# Tuning a three-helix minibinder against a parabasalid calmodulin

The starting design was an 83-residue minibinder whose three helices lay against both lobes of a putative calmodulin from Parabasalia. Helix 2 faced the target's C-terminal lobe, helix 3 faced its N-terminal lobe, and helix 1 reached across both. All structures and binding outcomes here were computed, not measured.

Target: MTSAEDLNLTPEQIAEFREAFNIFDKDGDGRITAKELGTVMRSLGQNPSEAELQDMINEIDLDGNGTIEFDEFLYMMNRQMKEGDTEEEIKDAFRVFDKDGDGKITAAELAHIMKNLGEPLTQEEVDEMIAQADTNKDGIIDYGEFVHLMLTS

Starting binder: SNAEKIEIFRLYGRLRKRAIRKLKEFNGGTDDPEMIKTIELAADLFASKIISPYAKKNGINVSLAKILPVLYKFLHSLYMKLQ

Here is the predicted structure of the unmutated complex.
Amino acid sequence: MTSAEDLNLTPEQIAEFREAFNIFDKDGDGRITAKELGTVMRSLGQNPSEAELQDMINEIDLDGNGTIEFDEFLYMMNRQMKEGDTEEEIKDAFRVFDKDGDGKITAAELAHIMKNLGEPLTQEEVDEMIAQADTNKDGIIDYGEFVHLMLTS
Amino acid sequence: SNAEKIEIFRLYGRLRKRAIRKLKEFNGGTDDPEMIKTIELAADLFASKIISPYAKKNGINVSLAKILPVLYKFLHSLYMKLQ
Repeated sequence: MTSAEDLNLTPEQIAEFREAFNIFDKDGDGRITAKELGTVMRSLGQNPSEAELQDMINEIDLDGNGTIEFDEFLYMMNRQMKEGDTEEEIKDAFRVFDKDGDGKITAAELAHIMKNLGEPLTQEEVDEMIAQADTNKDGIIDYGEFVHLMLTS
Repeated sequence: SNAEKIEIFRLYGRLRKRAIRKLKEFNGGTDDPEMIKTIELAADLFASKIISPYAKKNGINVSLAKILPVLYKFLHSLYMKLQ
């Protein structure tokens, strides 16, 4: 009951999960070891012990071989994705910026935050992204414009 | 290449941590658990939004921006479950 067919996933969805799996699987052998998991966890600023890494593997490893295979990874990722962001969660995120509670934030405030956080992008790239979100050019971004900005590529 | 993908994922984690810190400052340094949870959600959205165009500039598959928050939540949930 753990095959991609049993999860009703499209080939495109499977390819996307394969991309995520490949972050761990440097050897391309179709398995994630505790060493590879540890490397990824440390890149996220965590420092799990060897015992903790093995415990994480054991939570997923259905066949007890000490590694995570793509089938097991796919099952867990699909479950996590179905528990993913709702419109209510995105609305909560907007509320972090909307201190007055009026359903609006200024384009300048959002751009300032993004420029301070977006070191891989130039200030011009950030400004352009915000300007496209502010469709009526009034310098105000409402909830719908925020959702569109945050969810589009 | 996998090396580039790992660097993008590492960058995502760094951006997320920075976003959490800055958003806490923006909101007056809250210790309220509900507000912290909301800030973490906003930080995830922020990091994902920054990473997508950066990945494009470096020739990395754009679908990573869609996947990274899910992967991060998976790993975080699993690690916290064992605490």

Mutations always refer to the binder, and target residues are identified as such.

## 1. L45→V/Y79→F

Predicted binding after L45→V/Y79→F was weaker than for the start. Y79 in helix 3 had rested among target M41, Q46, P48, E52 and M56, while L45 in helix 2 only grazed the target. The variant could not be placed reliably. Losing a hydroxyl at a partly polar site may have hurt, but so may valine's poorer helix propensity.

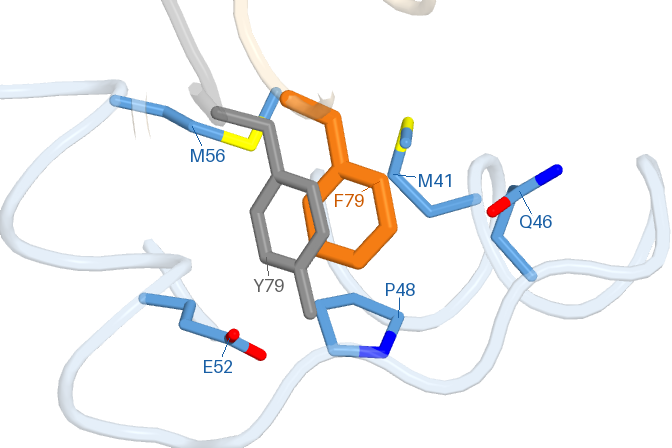
Y79→F beside target M41, Q46, P48, E52 and M56, with the old side chain gray, the new one orange and target residues blue. Throughout, dashed lines are the polar contacts of just the one model drawn; the description keeps to bonds found in a majority of the models.

## 2. I50→F

Modelled affinity following I50→F held at about the level of the running best. This helix 2 position kept target P120 and L121 and exchanged target G118 for M114 and L117. The hydrophobic patch seemed to accept a ring without rewarding it, and I50 stayed.

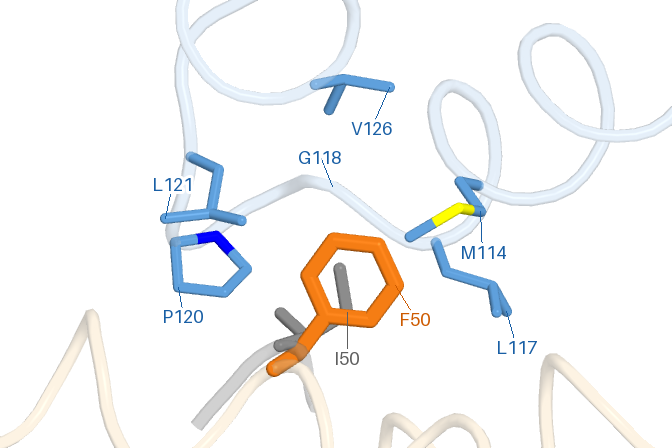
I50→F with target M114, L117, G118, P120 and L121.

## 3. K73→E/L78→A

K73→E/L78→A appeared detrimental to predicted binding. In helix 3, K73 had formed a salt bridge with target D85, and L78 had nestled against target M56, E59 and I60. No trustworthy pose emerged. Charge repulsion and lost hydrophobic bulk were both plausible causes, and the pair was dropped.

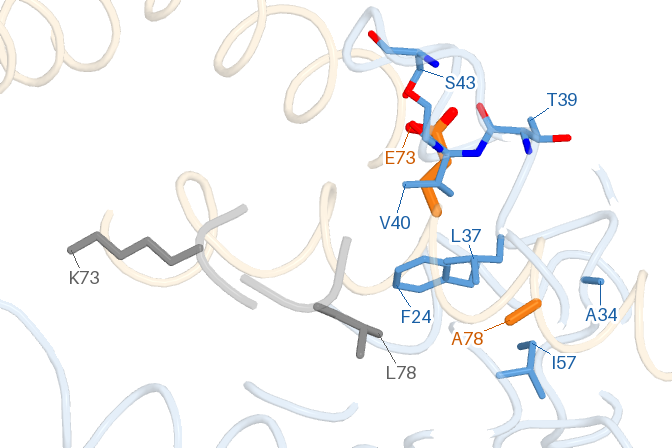
K73→E/L78→A laid onto the earlier design's pose, with target F24, L37, V40 and M41 among the residues drawn.

## 4. P53→V

Computed binding after P53→V was stronger, making this the running best. Both side chains touched target L121, so the gain probably came from the backbone: proline lacks the amide hydrogen needed for a helical hydrogen bond, and valine could supply it within helix 2. Nearby, binder I50 now reached target M114, and binder R18 gained a hydrogen bond to the backbone of target L117.

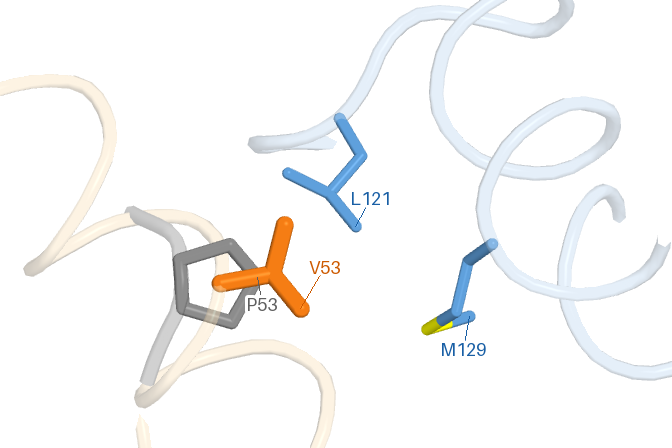
P53→V beside target L121 and M129.

## 5. K22→E

Relative to the new running best, predicted affinity was essentially maintained following K22→E. Lysine in helix 1 had leaned against target N116, and glutamate kept that contact while adding a hydrogen bond. Such bonds compete with water, which may explain the lack of benefit. The mutation was not kept here.

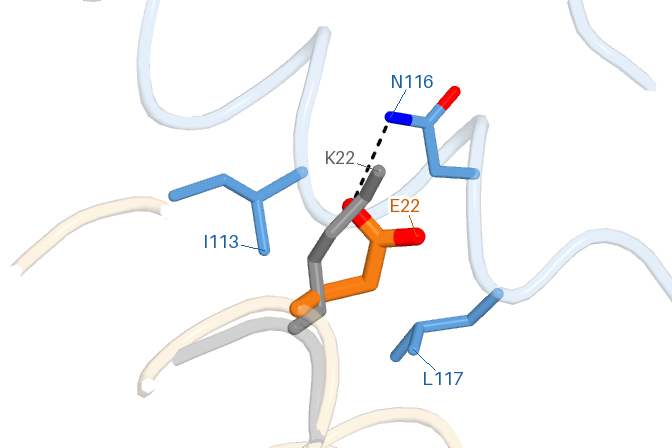
K22→E with target I113, N116 and L117.

## 6. K22→E/Y54→F

K22→E/Y54→F appeared inconsequential for modelled binding and was set aside. E22 again hydrogen-bonded to target N116. In helix 2, F54 met target P120 as tyrosine had, suggesting that this contact needed no hydroxyl.

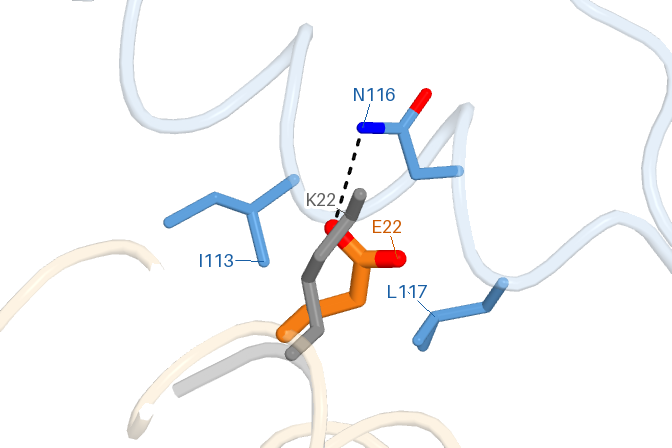
The K22→E mutation of this pair, near target I113, N116 and L117.

## 7. L78→F

Binding after L78→F was predicted to be weaker. Leucine had touched target M56, E59 and I60, whereas phenylalanine kept only the first two. The rigid ring presumably fitted this spot less well than a branched side chain, despite its greater size, and L78 stayed.

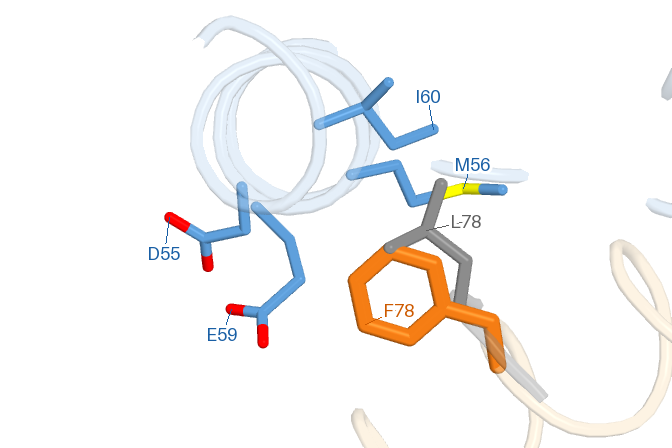
L78→F against target D55, M56, E59 and I60.

## 8. L23→K

Computed affinity following L23→K fell below that of the running best. L23 in helix 1 had lain against target F97 and I113, and lysine retained only the phenylalanine contact. Binder F26 also lost its hold on target F97. A charged group was probably a poor match for this hydrophobic surface.

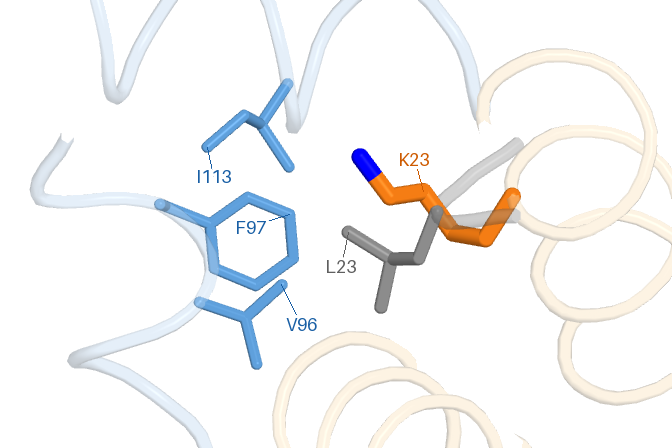
L23→K beside target V96, F97 and I113.

## 9. K57→R/V70→P

K57→R/V70→P looked harmful to predicted binding. R57 in helix 2 preserved the salt bridge with target E125. V70 in helix 3 had contacted target M77, Q80 and M81, but proline reached only the last. A proline inside a helix was the likelier culprit, although neither mutation was tested alone.

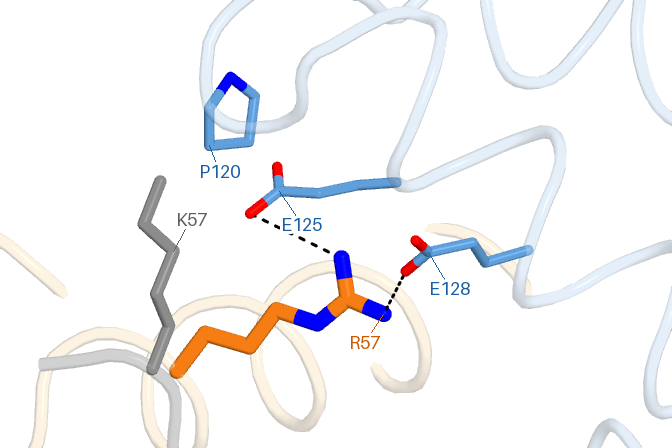
K57→R with target P120, E125 and E128.

## 10. R18→W/L78→F

Modelled binding after R18→W/L78→F was far weaker. R18 in helix 1 had made a salt bridge with target E119 and a hydrogen bond to the backbone of target L117. The new contacts were unknown, since the pose was uncertain. L78→F alone had cost less, which suggested that replacing the arginine with an uncharged ring added to the damage.

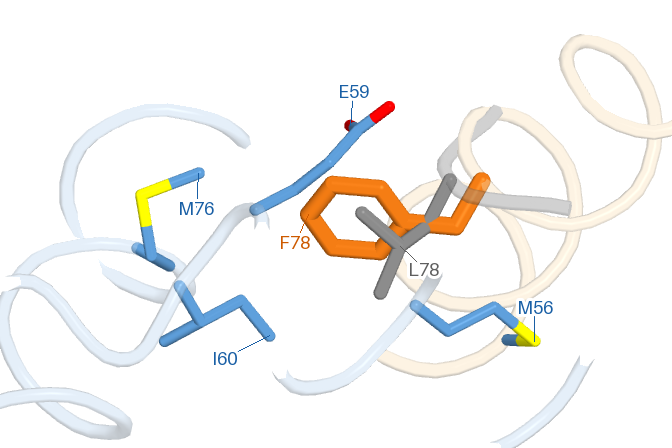
The L78→F mutation of this pair, with target M56, E59, I60 and M76.

## 11. L23→S

Against the running best, expected affinity decreased following L23→S. Like lysine, serine stayed in touch with target F97 but lost target I113. With a long charged residue and a small polar one both faring worse, the simplest reading was that this position needed hydrophobic bulk.

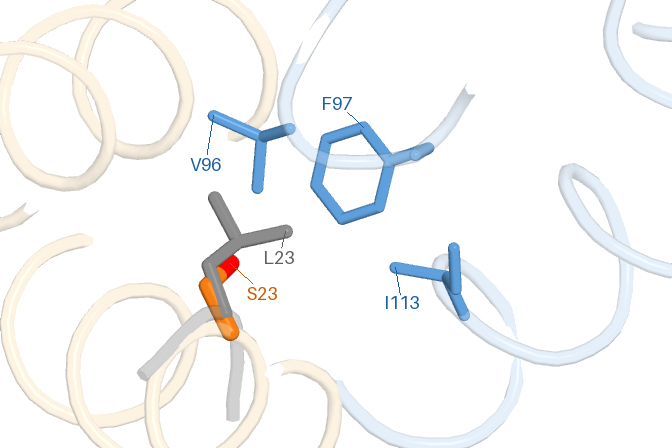
L23→S near target V96, F97 and I113.

## 12. F46→L

F46→L appeared beneficial to predicted binding and joined P53→V in the running best. From helix 2, phenylalanine had contacted target F97, L110, I113, M114, L117, F146 and M150. Leucine kept only target F97, M114, L117 and M150, but binder L23 and A42 gained contact with target V96, whose backbone also formed a hydrogen bond with binder N27. The smaller side chain may have let its neighbours settle closer.

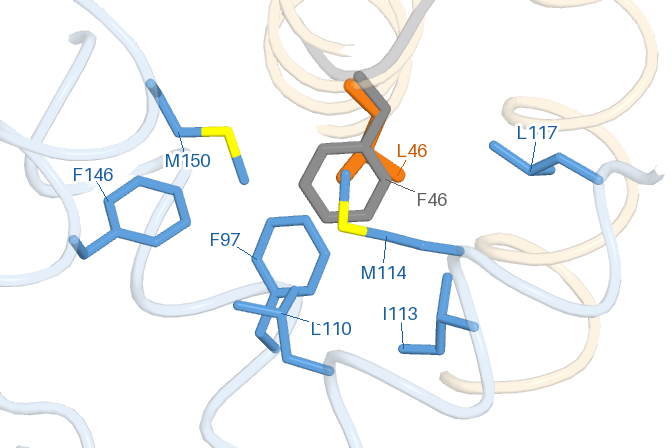
F46→L among target F97, L110, I113, M114, L117, F146 and M150.

## 13. I50→V

Computed binding after I50→V was about the same, so isoleucine remained. Valine gave up target M114 and L117 while keeping target P120 and L121. Together with the phenylalanine variant, this implied some tolerance for hydrophobic side chains of different sizes.

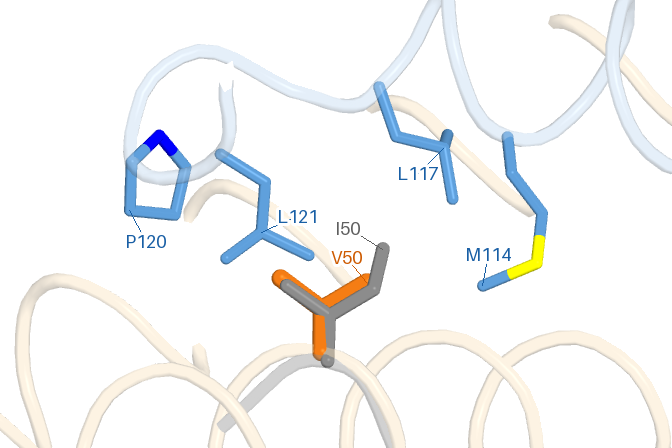
I50→V with target M114, L117, P120 and L121.

## 14. K22→E/T38→K

Predicted affinity following K22→E/T38→K rose above that of the running best, and both mutations were carried forward. E22 again added its hydrogen bond to target N116. T38 in helix 2 had touched target D92 and V96, while lysine touched only the aspartate. A positive charge may have suited that acidic neighbourhood, though no salt bridge was modelled there. The earlier neutral result for K22→E pointed toward T38→K, but it preceded F46→L, so a joint effect remained possible.

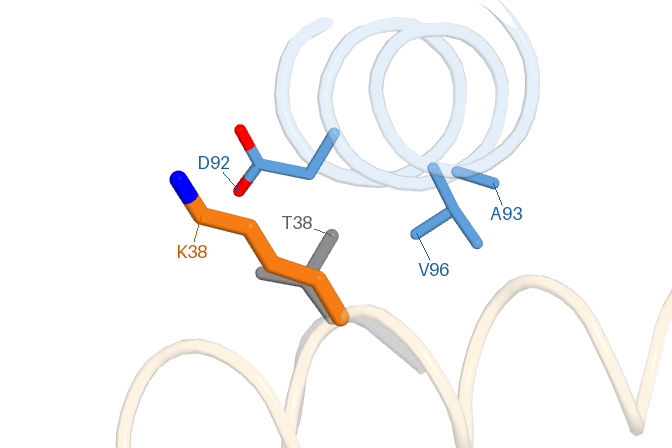
T38→K beside target D92, A93 and V96.

## 15. R10→L/L45→S

R10→L/L45→S appeared severely detrimental to modelled binding. In helix 1, L10 kept arginine's contact with target S43 and added target L44. L45 had by now settled against target F146 and M150, whereas serine only brushed the surface. Losing that hydrophobic contact seemed the likelier cause, though removing the arginine could have contributed.

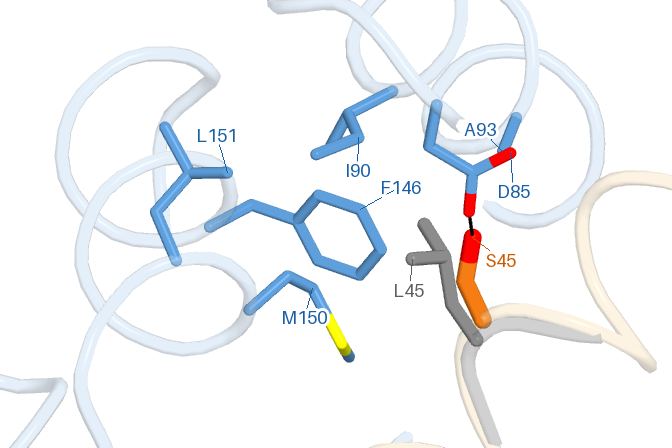
L45→S with target D85, I90, F146 and M150.

## 16. N2→W/I50→L

Predicted binding after N2→W/I50→L was roughly unchanged, and neither mutation was kept. At the beginning of helix 1, tryptophan lost asparagine's hydrogen bond to the backbone of target N22, kept the one to target I23, and lay against target I23 and K26. L50 retained only target L121 from isoleucine's patch. The two effects may have been small or may have cancelled.

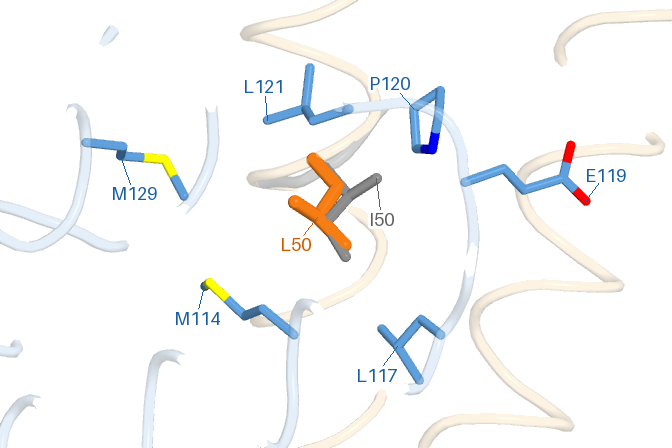
I50→L near target M114, L117, P120 and L121.

## The final design and what the target favors

Variant 14 was the best overall, carrying K22→E/T38→K/F46→L/P53→V. Its predicted binding was far stronger than the start's, and its interface was modelled with confidence.

Final binder: SNAEKIEIFRLYGRLRKRAIRELKEFNGGTDDPEMIKKIELAADLLASKIISVYAKKNGINVSLAKILPVLYKFLHSLYMKLQ

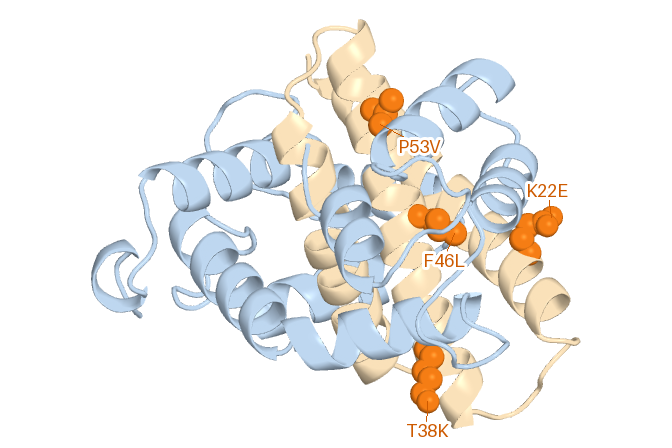
The final complex, with the target pale blue, the binder pale orange and the side chains that differ from the start as orange spheres.

The predictions favored well-fitted hydrophobic side chains against both lobes. On the C-terminal side, binder L23, L45 and L46 covered the surface formed by target F97, I113, M114, F146 and M150, with leucine preferred over phenylalanine at 46. Binder position 50 was more forgiving of size. On the N-terminal side, binder position 78 also preferred leucine to phenylalanine, in a face that included V70, L71, F74, L75 and Y79, none of which was varied alone.

Around that core, the favored design placed positive charges near target acids: binder R18 at target E119, binder K38 at target D92 and binder K57 at target E125. The predictions argued against proline within the helices and against polar residues at binder position 23. Less certainly, because the evidence came from paired mutations, they also argued against shrinking L45, replacing R18, reversing the charge of K73 or removing the hydroxyl of Y79.